# Editing a minibinder against bacterial thymidylate kinase

The target was bacterial thymidylate kinase: MRGYRVGGWRSLRTRRCDGNQAVAGKDSFRVSLPAANIPWLTDLSGKFVVVEGPDGSGKSTQAARLVAMLREAGLEVVEVREPGGTPLGERLRAVLLDPETGEIDVRTEMLLYMASRAELVASRIRPALERGACVVADRFVSSTLAYQGAAGGLDQTAIRDAARAACGEVTPDLVAIFDVDESTAAGRMGLLRDRMEARGSAYHAAVRRGYHEQAELEPETHVLIDAARSLDHVFADFLGVLGARFGSPGVQSNSSPRNVEAK

The starting design was a 76-residue minibinder: DDDDDEERERAHAEGLNQLALLVKAFAMFGSDEEDVRDVVAELVEEMFGDLSEEQRRAIFEAIMEEFRELRRERER

This is the structural model for those sequences.
Amino acid sequence: MRGYRVGGWRSLRTRRCDGNQAVAGKDSFRVSLPAANIPWLTDLSGKFVVVEGPDGSGKSTQAARLVAMLREAGLEVVEVREPGGTPLGERLRAVLLDPETGEIDVRTEMLLYMASRAELVASRIRPALERGACVVADRFVSSTLAYQGAAGGLDQTAIRDAARAACGEVTPDLVAIFDVDESTAAGRMGLLRDRMEARGSAYHAAVRRGYHEQAELEPETHVLIDAARSLDHVFADFLGVLGARFGSPGVQSNSSPRNVEAK
Amino acid sequence: DDDDDEERERAHAEGLNQLALLVKAFAMFGSDEEDVRDVVAELVEEMFGDLSEEQRRAIFEAIMEEFRELRRERER
Repeated sequence: MRGYRVGGWRSLRTRRCDGNQAVAGKDSFRVSLPAANIPWLTDLSGKFVVVEGPDGSGKSTQAARLVAMLREAGLEVVEVREPGGTPLGERLRAVLLDPETGEIDVRTEMLLYMASRAELVASRIRPALERGACVVADRFVSSTLAYQGAAGGLDQTAIRDAARAACGEVTPDLVAIFDVDESTAAGRMGLLRDRMEARGSAYHAAVRRGYHEQAELEPETHVLIDAARSLDHVFADFLGVLGARFGSPGVQSNSSPRNVEAK
Repeated sequence: DDDDDEERERAHAEGLNQLALLVKAFAMFGSDEEDVRDVVAELVEEMFGDLSEEQRRAIFEAIMEEFRELRRERER
């Protein structure tokens, strides 16, 4: 199962003969554009949305775009990132990312991420959700499953058990995975021509496979988005996923976009 | 059938709402017009594939004009 929600929308390239068909006669087709925002944007109040993907996937840009849009629509939005986002978490981030820390056992690494996450949930995420804010997180448990689990070799059951201890009942309503292969991600960062050839390909392939496995196991909450497209195409796809997940309640008659696609 | 017509009209209205929201967002992001055109053209084909080519073009042009208008307003 691919897991992509909005898939390959076809491009409507303008034809050379756009013609002179826009006529003012009685057969004229007129378009009236609505002035109102899409109502479902406010349905993200109290929702926990996580963006995931490798560095270079554009995920942070997409999160920032979503946050700007939600705030323009009048929602309270709390942005968090991991590791970090609390005084304790920022100290843990400094330890985890400092090259002078050196290599640490993958189990230790996982536990440090979970400690930062537990504090973030307790002091930022849970209180925000309880007051009806939308929480947008740049990485969460899915990162640990992909990086320390699938790629790092740590038992995923152990990771899920630690996540339950760290987060309790706080779980994401949507995990949007911005999927891109290693070469595309590296090209976007302008890094690594030599590193791509030397090593890391197997590691990054395992991370990507770990994200795909999560989308296969939990398709109701984990959605792959094809991030190899332009940032604007990716945002349009992201918005479509959000609308499908949080939009108007389905009705018995086939009026919902979800129901229309199913039939 | 009348039920099918009502469903189609609702889907079209939802498509127009989504396109309007998207171009408002793209103007806010400072998106390049060529990229916006590619996105809008793809979505018009997908959302309004049951309409005539003339009708789809009218929708496309209306959406792109709205984008240009919003962009001009933000530059003031």

All structures and binding outcomes here were computational predictions, and none was measured.

## Candidate 1: E46K

Glu46, on the binder's second helix, had no lasting contact with the target. Reversing its charge made predicted binding stronger, and this candidate became the parent for further edits. Lys46 found no steady partner either, although the binder shifted on the target, so direct contacts did not explain the gain.

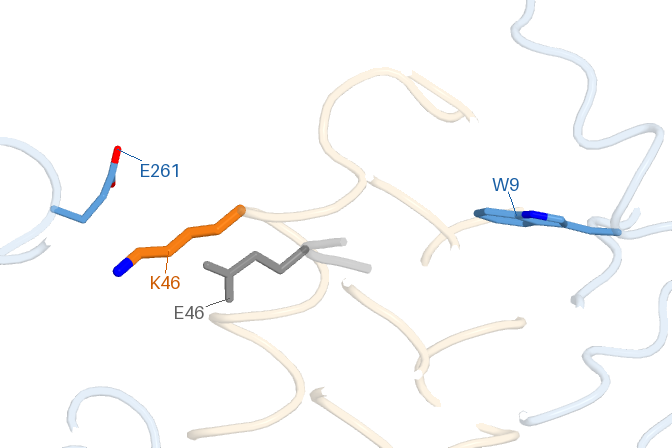
E46K near target Trp9 and Glu261, with the old side chain gray, the new one orange and target residues blue. Only one of the repeated predictions is pictured each time, with dashes for its possible hydrogen bonds; the text follows the consensus of the predictions, so the two can differ.

## Candidate 2: L22M, F29L, V39A

On binder helix 1, Leu22 lay against target Phe235, Ala236 and Leu239, and Phe29 against target Arg65 and Phe235. Val39, on helix 2, met target Asp232 and His233. The modelled interaction got much weaker, and the binder could no longer be placed reliably. Reshaping three nonpolar side chains probably spoiled their fit, though no one edit could be blamed.

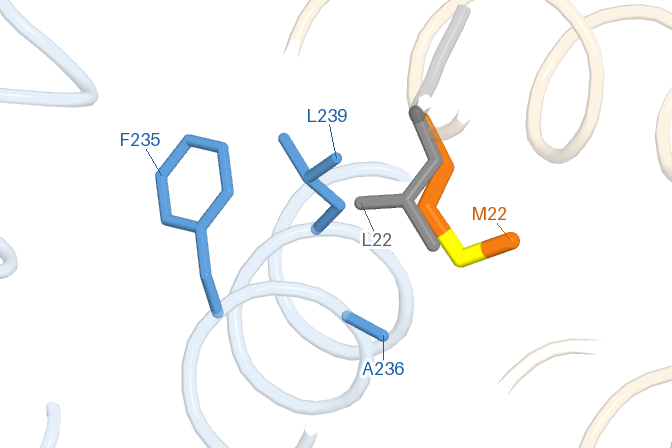
L22M beside target Phe235, Ala236 and Leu239.

## Candidate 3: D35R

Binder Asp35, on helix 2, sat close to the like charge of target Asp232. With arginine there, predicted binding was weaker, and the parent was kept. Arg35 did form a salt bridge with that aspartate, but the pose moved too. Accommodating the longer side chain may have cost more than the charge pair returned.

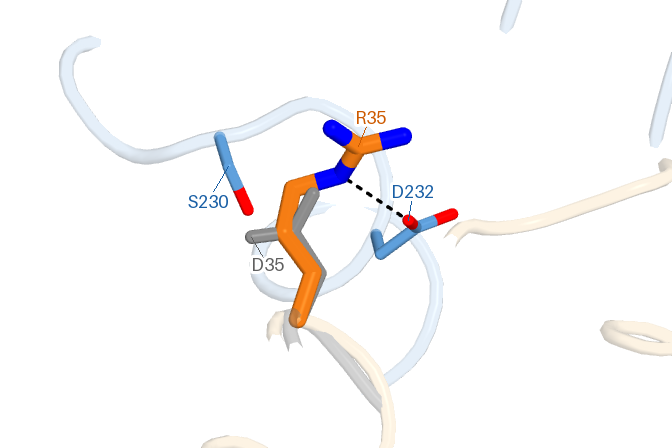
D35R near target Ser230 and Asp232, with the old binder superposed on the new pose.

## Candidate 4: N17V, F26A, E66Y

Binder Asn17 touched target Pro34 and Ile38, and Phe26, also on helix 1, touched target Asp232. Glu66, on helix 3, rested on target Leu33. Predicted binding was far weaker, leaving no trustworthy pose to inspect. Losing the broad ring of Phe26 was a plausible cause, but could not be separated from the other edits.

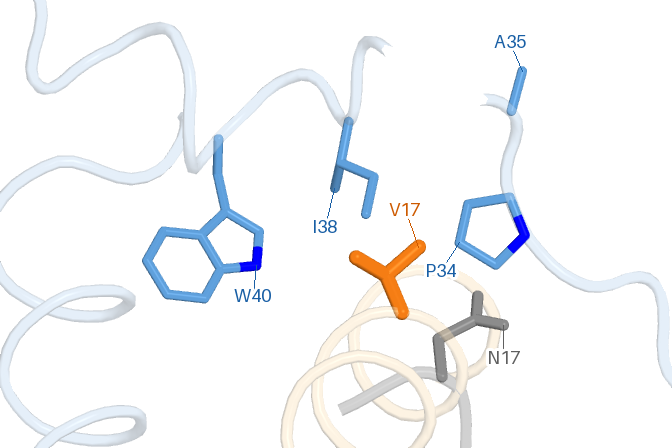
N17V among target Pro34, Ile38 and Trp40.

## Candidate 5: F29T, E54Q, A58L

The binder's Phe29 leaned on target Arg65 and Phe235, while on helix 3, Glu54 met target Ala24 and Ala58 met the target's own Phe29. These edits greatly weakened the modelled interaction, and no clear binding mode remained. Small, polar threonine probably could not cover the surface an aromatic ring had, though the helix 3 edits may have contributed.

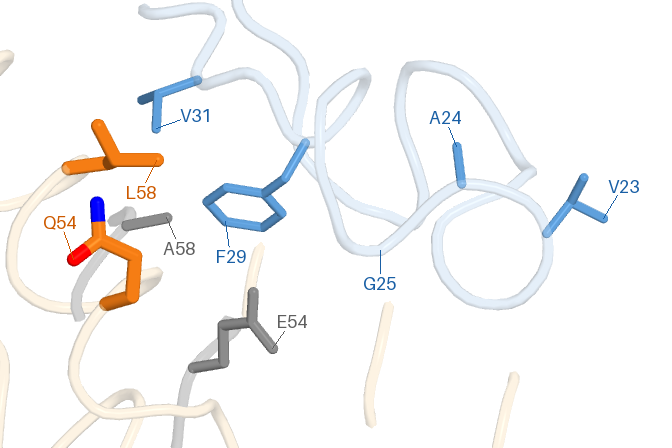
A58L and E54Q near target Ala24, Phe29 and Val31.

## Candidate 6: E14Q, F29Q, Q55H

Binder Glu14 on helix 1 and Gln55 on helix 3 only grazed target Trp40 and Phe29, respectively, whereas binder Phe29 sat against target Arg65 and Phe235. Predicted binding came out much weaker, with the binder's position uncertain. Suspicion fell mainly on F29Q, which exchanged a packed ring for an amide that is costly to bury.

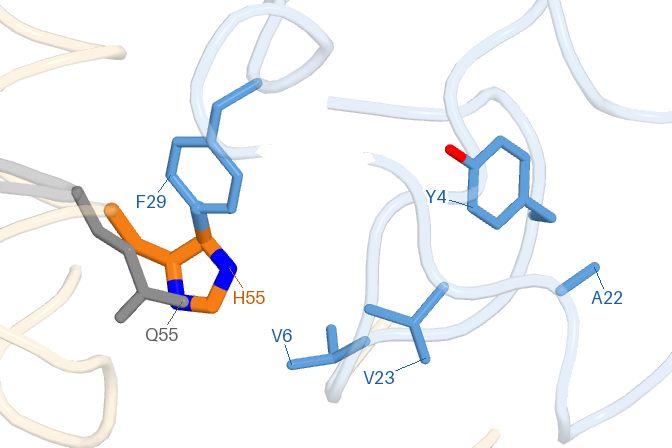
Q55H near target Tyr4, Val23 and Phe29.

## Candidate 7: A25K, V39T, I63P

Each binder helix took an edit: Ala25 brushed target Met69 and Phe235, Val39 contacted target Asp232 and His233, and Ile63 lay on target Leu33. The modelled interaction became far weaker, without a dependable pose. Proline may have broken helix 3, although lysine and threonine also brought charge and polarity to the interface.

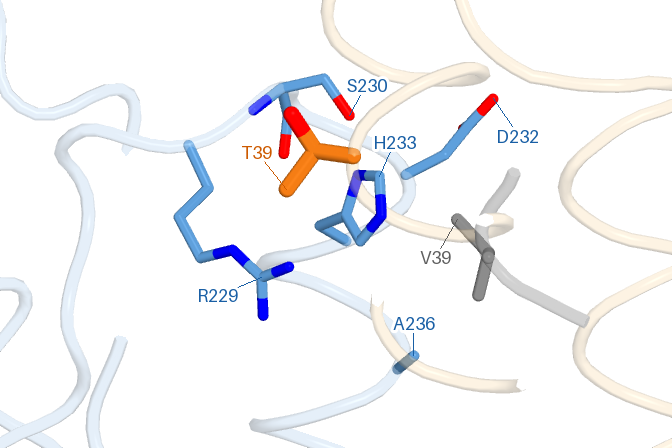
V39T near target Asp232 and His233, with the candidate superposed on the parent's pose.

## Candidate 8: L16R, K46M, A62V

Binder Leu16, on helix 1, touched target Trp9, Lys46 had no regular partner, and Ala62, on helix 3, touched target Val31. Predicted binding was weaker than the parent's. In a shifted pose, Arg16 met target Val31, Val62 met target Val31 and Leu33, and Met46 joined binder Gln18 and Met47 around target Trp9. The added packing apparently did not repay the loss of Leu16 or the earlier benefit of Lys46.

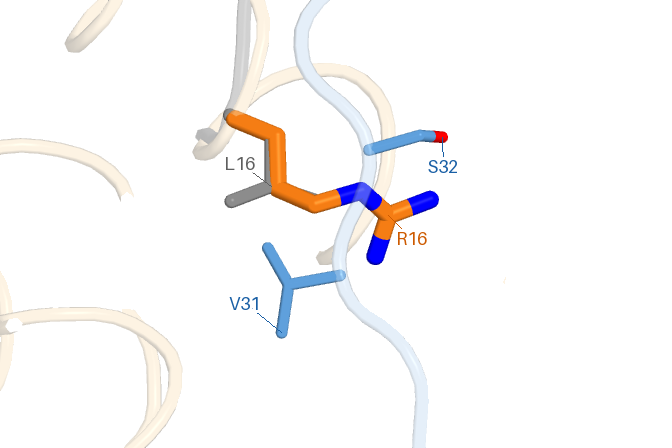
L16R beside target Val31 and Ser32, with the old binder superposed on the new pose.

## Candidate 9: Q18F

Gln18, on binder helix 1, just reached target Leu239. Phenylalanine left predicted binding about the same, so the parent still carried only E46K. The ring settled against target Leu239 and Gly240, and the pose moved, bringing binder Glu9 onto target Trp9. This nonpolar patch seemed to accept a ring without rewarding it.

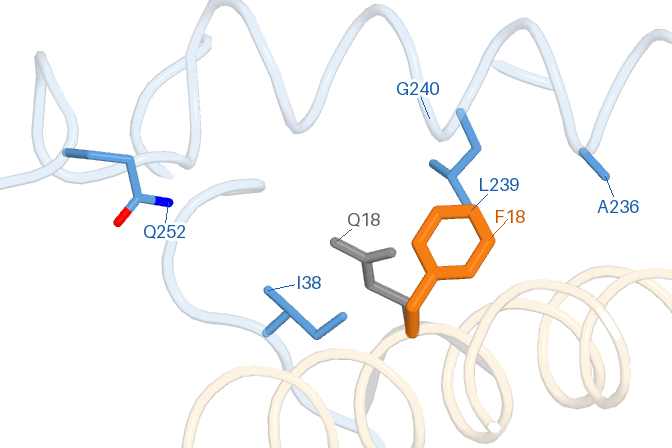
Q18F near target Ile38, Leu239 and Gly240.

## Candidate 10: L43Q, E53D, R57E

Binder Leu43, on helix 2, lightly touched target Ala236, while Glu53 and Arg57, on helix 3, made no persistent contact. The modelled interaction got stronger, and all three edits passed into the parent. Gln43 now lay against target Ala236, and binder Gln18 hydrogen-bonded to target Trp40 and the backbone of Leu239. Asp53 and Glu57 had no steady partners, so the gain may have come from the binder reseating itself.

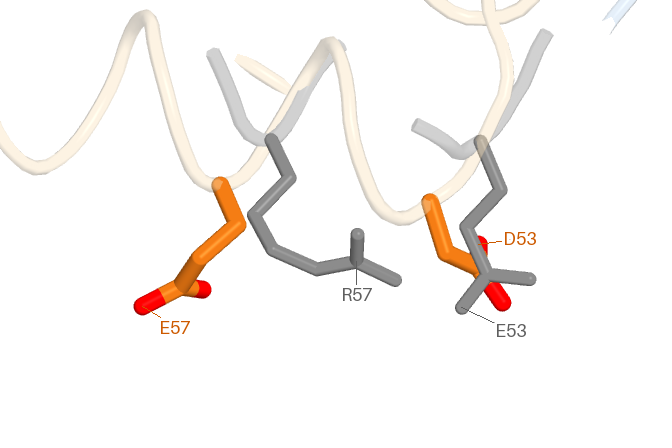
R57E and E53D, with no target residue near enough to draw.

## Candidate 11: V39Y, E42K, L51V

Binder Val39 rested on target Asp232 and His233, Glu42 formed a salt bridge with target Arg229 while lying near Asp237, and loop residue Leu51 skimmed target Phe29. Predicted binding was much weaker, and no convincing complex emerged. Tyrosine may have been too bulky, and Lys42 would have been expected to repel the arginine that glutamate had attracted.

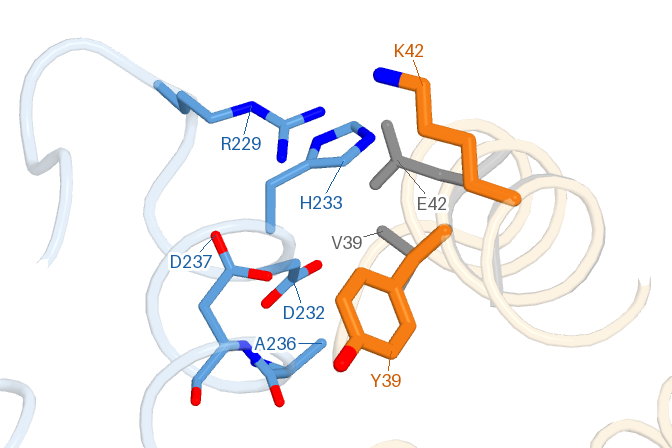
V39Y and E42K near target Arg229, His233 and Asp237, with the candidate superposed on the parent's pose.

## Candidate 12: N17Q, Q18F, R56K

Binder Asn17 grazed target Pro34, Ile38 and Pro39, Gln18 hydrogen-bonded to target Trp40 and Leu239, and Arg56, on helix 3, lacked a steady partner. Together the edits strengthened the modelled interaction, giving a new parent. The pose shifted, placing Gln17 on target Pro34, Phe18 on target Leu239 and Gly240, and Lys56 and Asp53 on target Trp9. Binder Leu16 and Lys24 also engaged the target loop at Pro34 and Ala36, while binder Ala25 and Gln43 lost packing. Since Q18F alone had been neutral, the gain probably depended on its companions or on the changed parent.

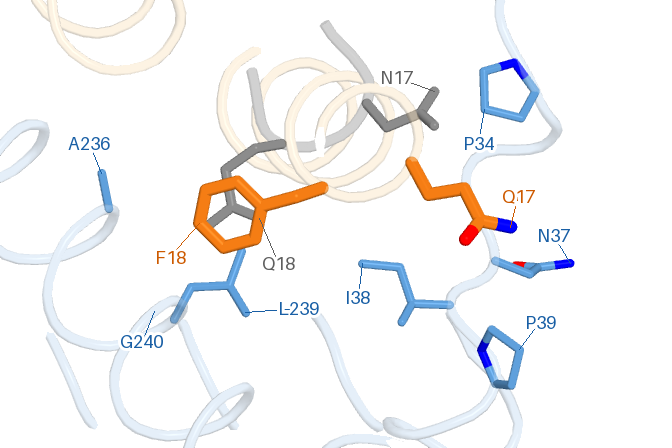
Q18F and N17Q near target Pro34, Leu239 and Gly240.

## Candidate 13: G15A, A25F, A58Q

On binder helix 1, Gly15 had no stable contact and Ala25 brushed target Met69 and Phe235; on helix 3, Ala58 touched target Phe29. Predicted binding weakened. Ala15 remained unengaged, and Gln58 kept the old contact. Phe25 reached target Met69 and Glu72, but binder Met28 lost its packing with target Ala68 and Glu72, suggesting that the ring had displaced its neighbor.

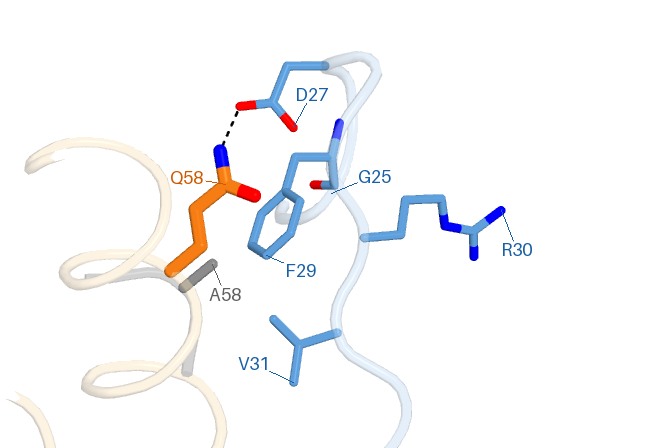
A58Q near target Asp27, Phe29 and Val31.

## Candidate 14: A25F

Binder Ala25, just within reach of target Met69 and Phe235, was now edited alone. The modelled interaction got weaker, so alanine stayed. Phe25 again met target Met69 and Glu72, and binder Lys24 gained a salt bridge to that glutamate, yet binder Met28 again left target Ala68. The repeated loss supported the idea that bulk here crowded a useful contact one helical turn away.

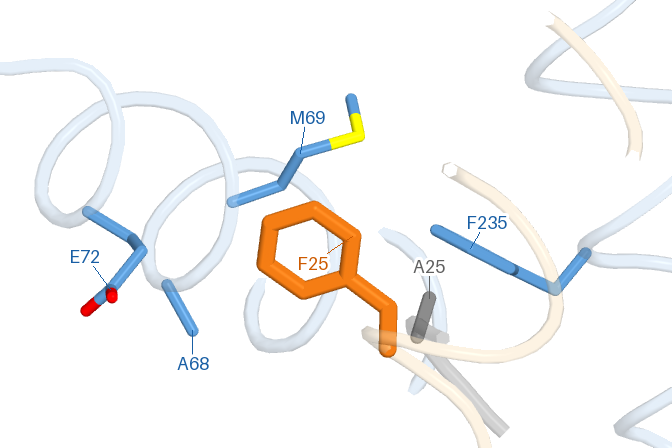
A25F among target Ala68, Met69, Glu72 and Phe235.

## Candidate 15: F29I, E54D, A58Q

Binder Phe29 contacted target Arg65 and Phe235, Glu54 formed a salt bridge with target Arg16, and Ala58 touched target Phe29. Predicted binding was far weaker. Ile29 and Gln58 kept the same partners, but the shorter Asp54 lost the bridge. As the pose shifted, binder Leu21 came off target Leu239, and Leu22 off target Phe235. Both the missing charge pair and the looser nonpolar core may have mattered.

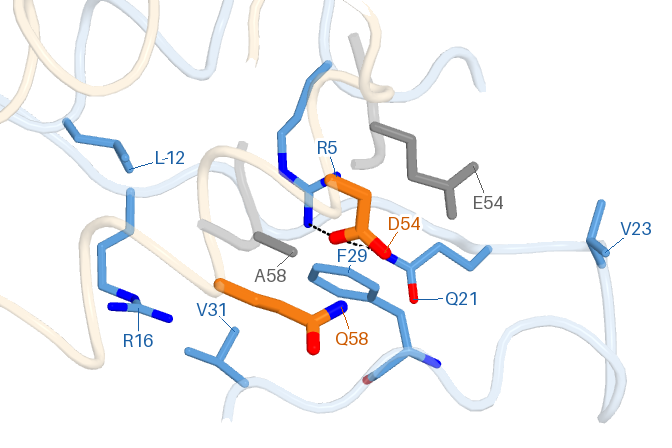
A58Q and E54D near target Arg16, Phe29 and Val31.

## Candidate 16: E57A, A58I, A62E

Along binder helix 3, Glu57 touched target Trp9 and formed a salt bridge with Arg13, Ala58 met target Phe29, and Ala62 met target Val31 and Leu33. The modelled interaction was essentially unchanged, and the parent stayed. Ala57 retained only the tryptophan contact, Ile58 kept the phenylalanine, and Glu62 merely grazed its nonpolar neighbors. A new contact between binder Leu16 and target Val31 may have offset the losses.

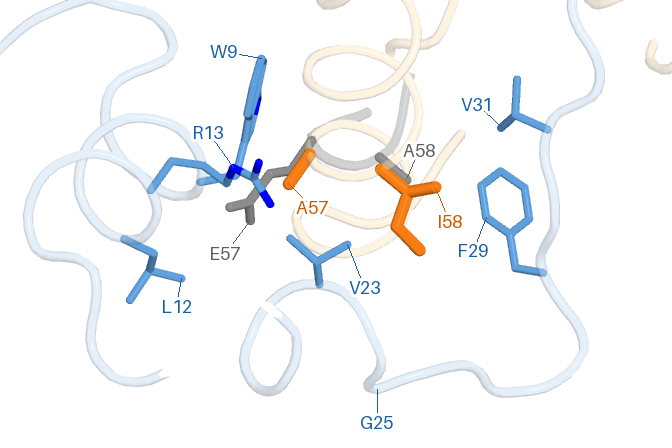
E57A and A58I near target Trp9, Arg13 and Phe29.

## Candidate 17: L22K

Binder Leu22 nestled against target Phe235, Ala236 and Leu239. Lysine alone made predicted binding much weaker and left the binder without a reliable placement. The likely reason was the cost of burying a charge against side chains that could neither pair with it nor hydrogen-bond to it.

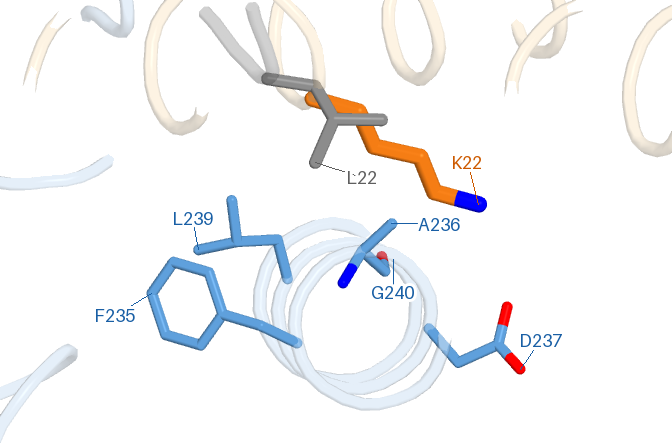
L22K beside target Phe235, Ala236 and Leu239.

## Candidate 18: R10W, D53I, F60W

Binder Arg10, on helix 1, had no consistent contact, while Asp53 and Phe60, on helix 3, both touched target Trp9. The modelled interaction weakened, and the edits were dropped. Trp10 only brushed target Ser248 and Pro249, Ile53 lost contact, and Trp60 lay against target Trp9 and Arg13. Much of the added nonpolar surface seemed to find little to cover, though no edit was isolated.

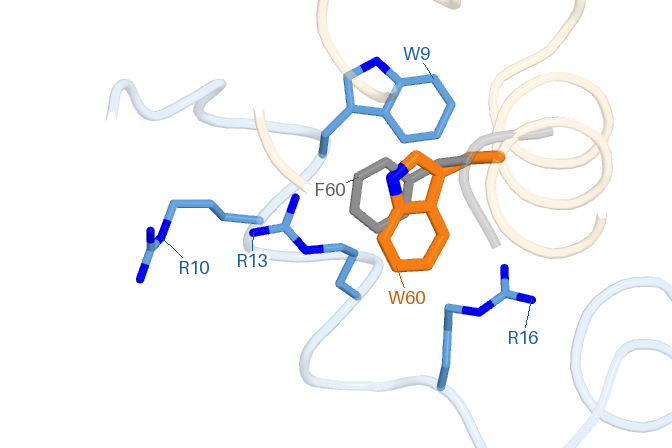
F60W near target Trp9, Arg10 and Arg13.

## The final design

The best design was candidate 12, carrying N17Q, Q18F, L43Q, E46K, E53D, R56K and R57E, with far stronger predicted binding than the start and a confidently modelled interface.

Its sequence was: DDDDDEERERAHAEGLQFLALLVKAFAMFGSDEEDVRDVVAEQVEKMFGDLSDEQKEAIFEAIMEEFRELRRERER

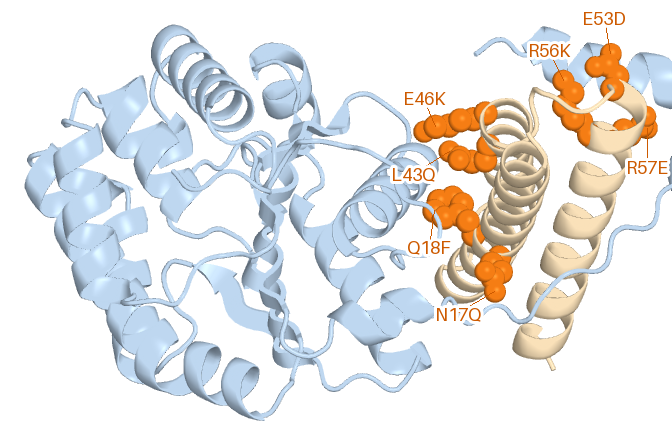
The final complex, with the target pale blue, the binder pale orange and side chains that differ from the start as orange spheres.

## What the predictions favored

The predictions favored a nonpolar face on binder helix 1, with Leu21, Leu22, Met28 and Phe29 covering the target helices around Met69, Phe235 and Leu239. The evidence was clearest at binder position 22, which suited leucine and rejected lysine, and at 25, which preferred alanine to a ring. Every candidate that replaced the binder's aromatic Phe29 or compact Val39 had much weaker predicted binding, although those edits always had company.

Around this core, binder helix 2 paired Glu42 with target Arg229. Helix 3 laid nonpolar side chains on target Trp9, Phe29, Val31 and Leu33, and acidic ones beside target Arg13 and Arg16, while tolerating a combined change at binder positions 57, 58 and 62.

Predicted gains came from edits around the core that let the binder settle differently, and an extra salt bridge or ring was no guarantee of one. The models argued against burying charge in the core, shrinking its aromatic side chains, or adding bulk that displaced existing packing.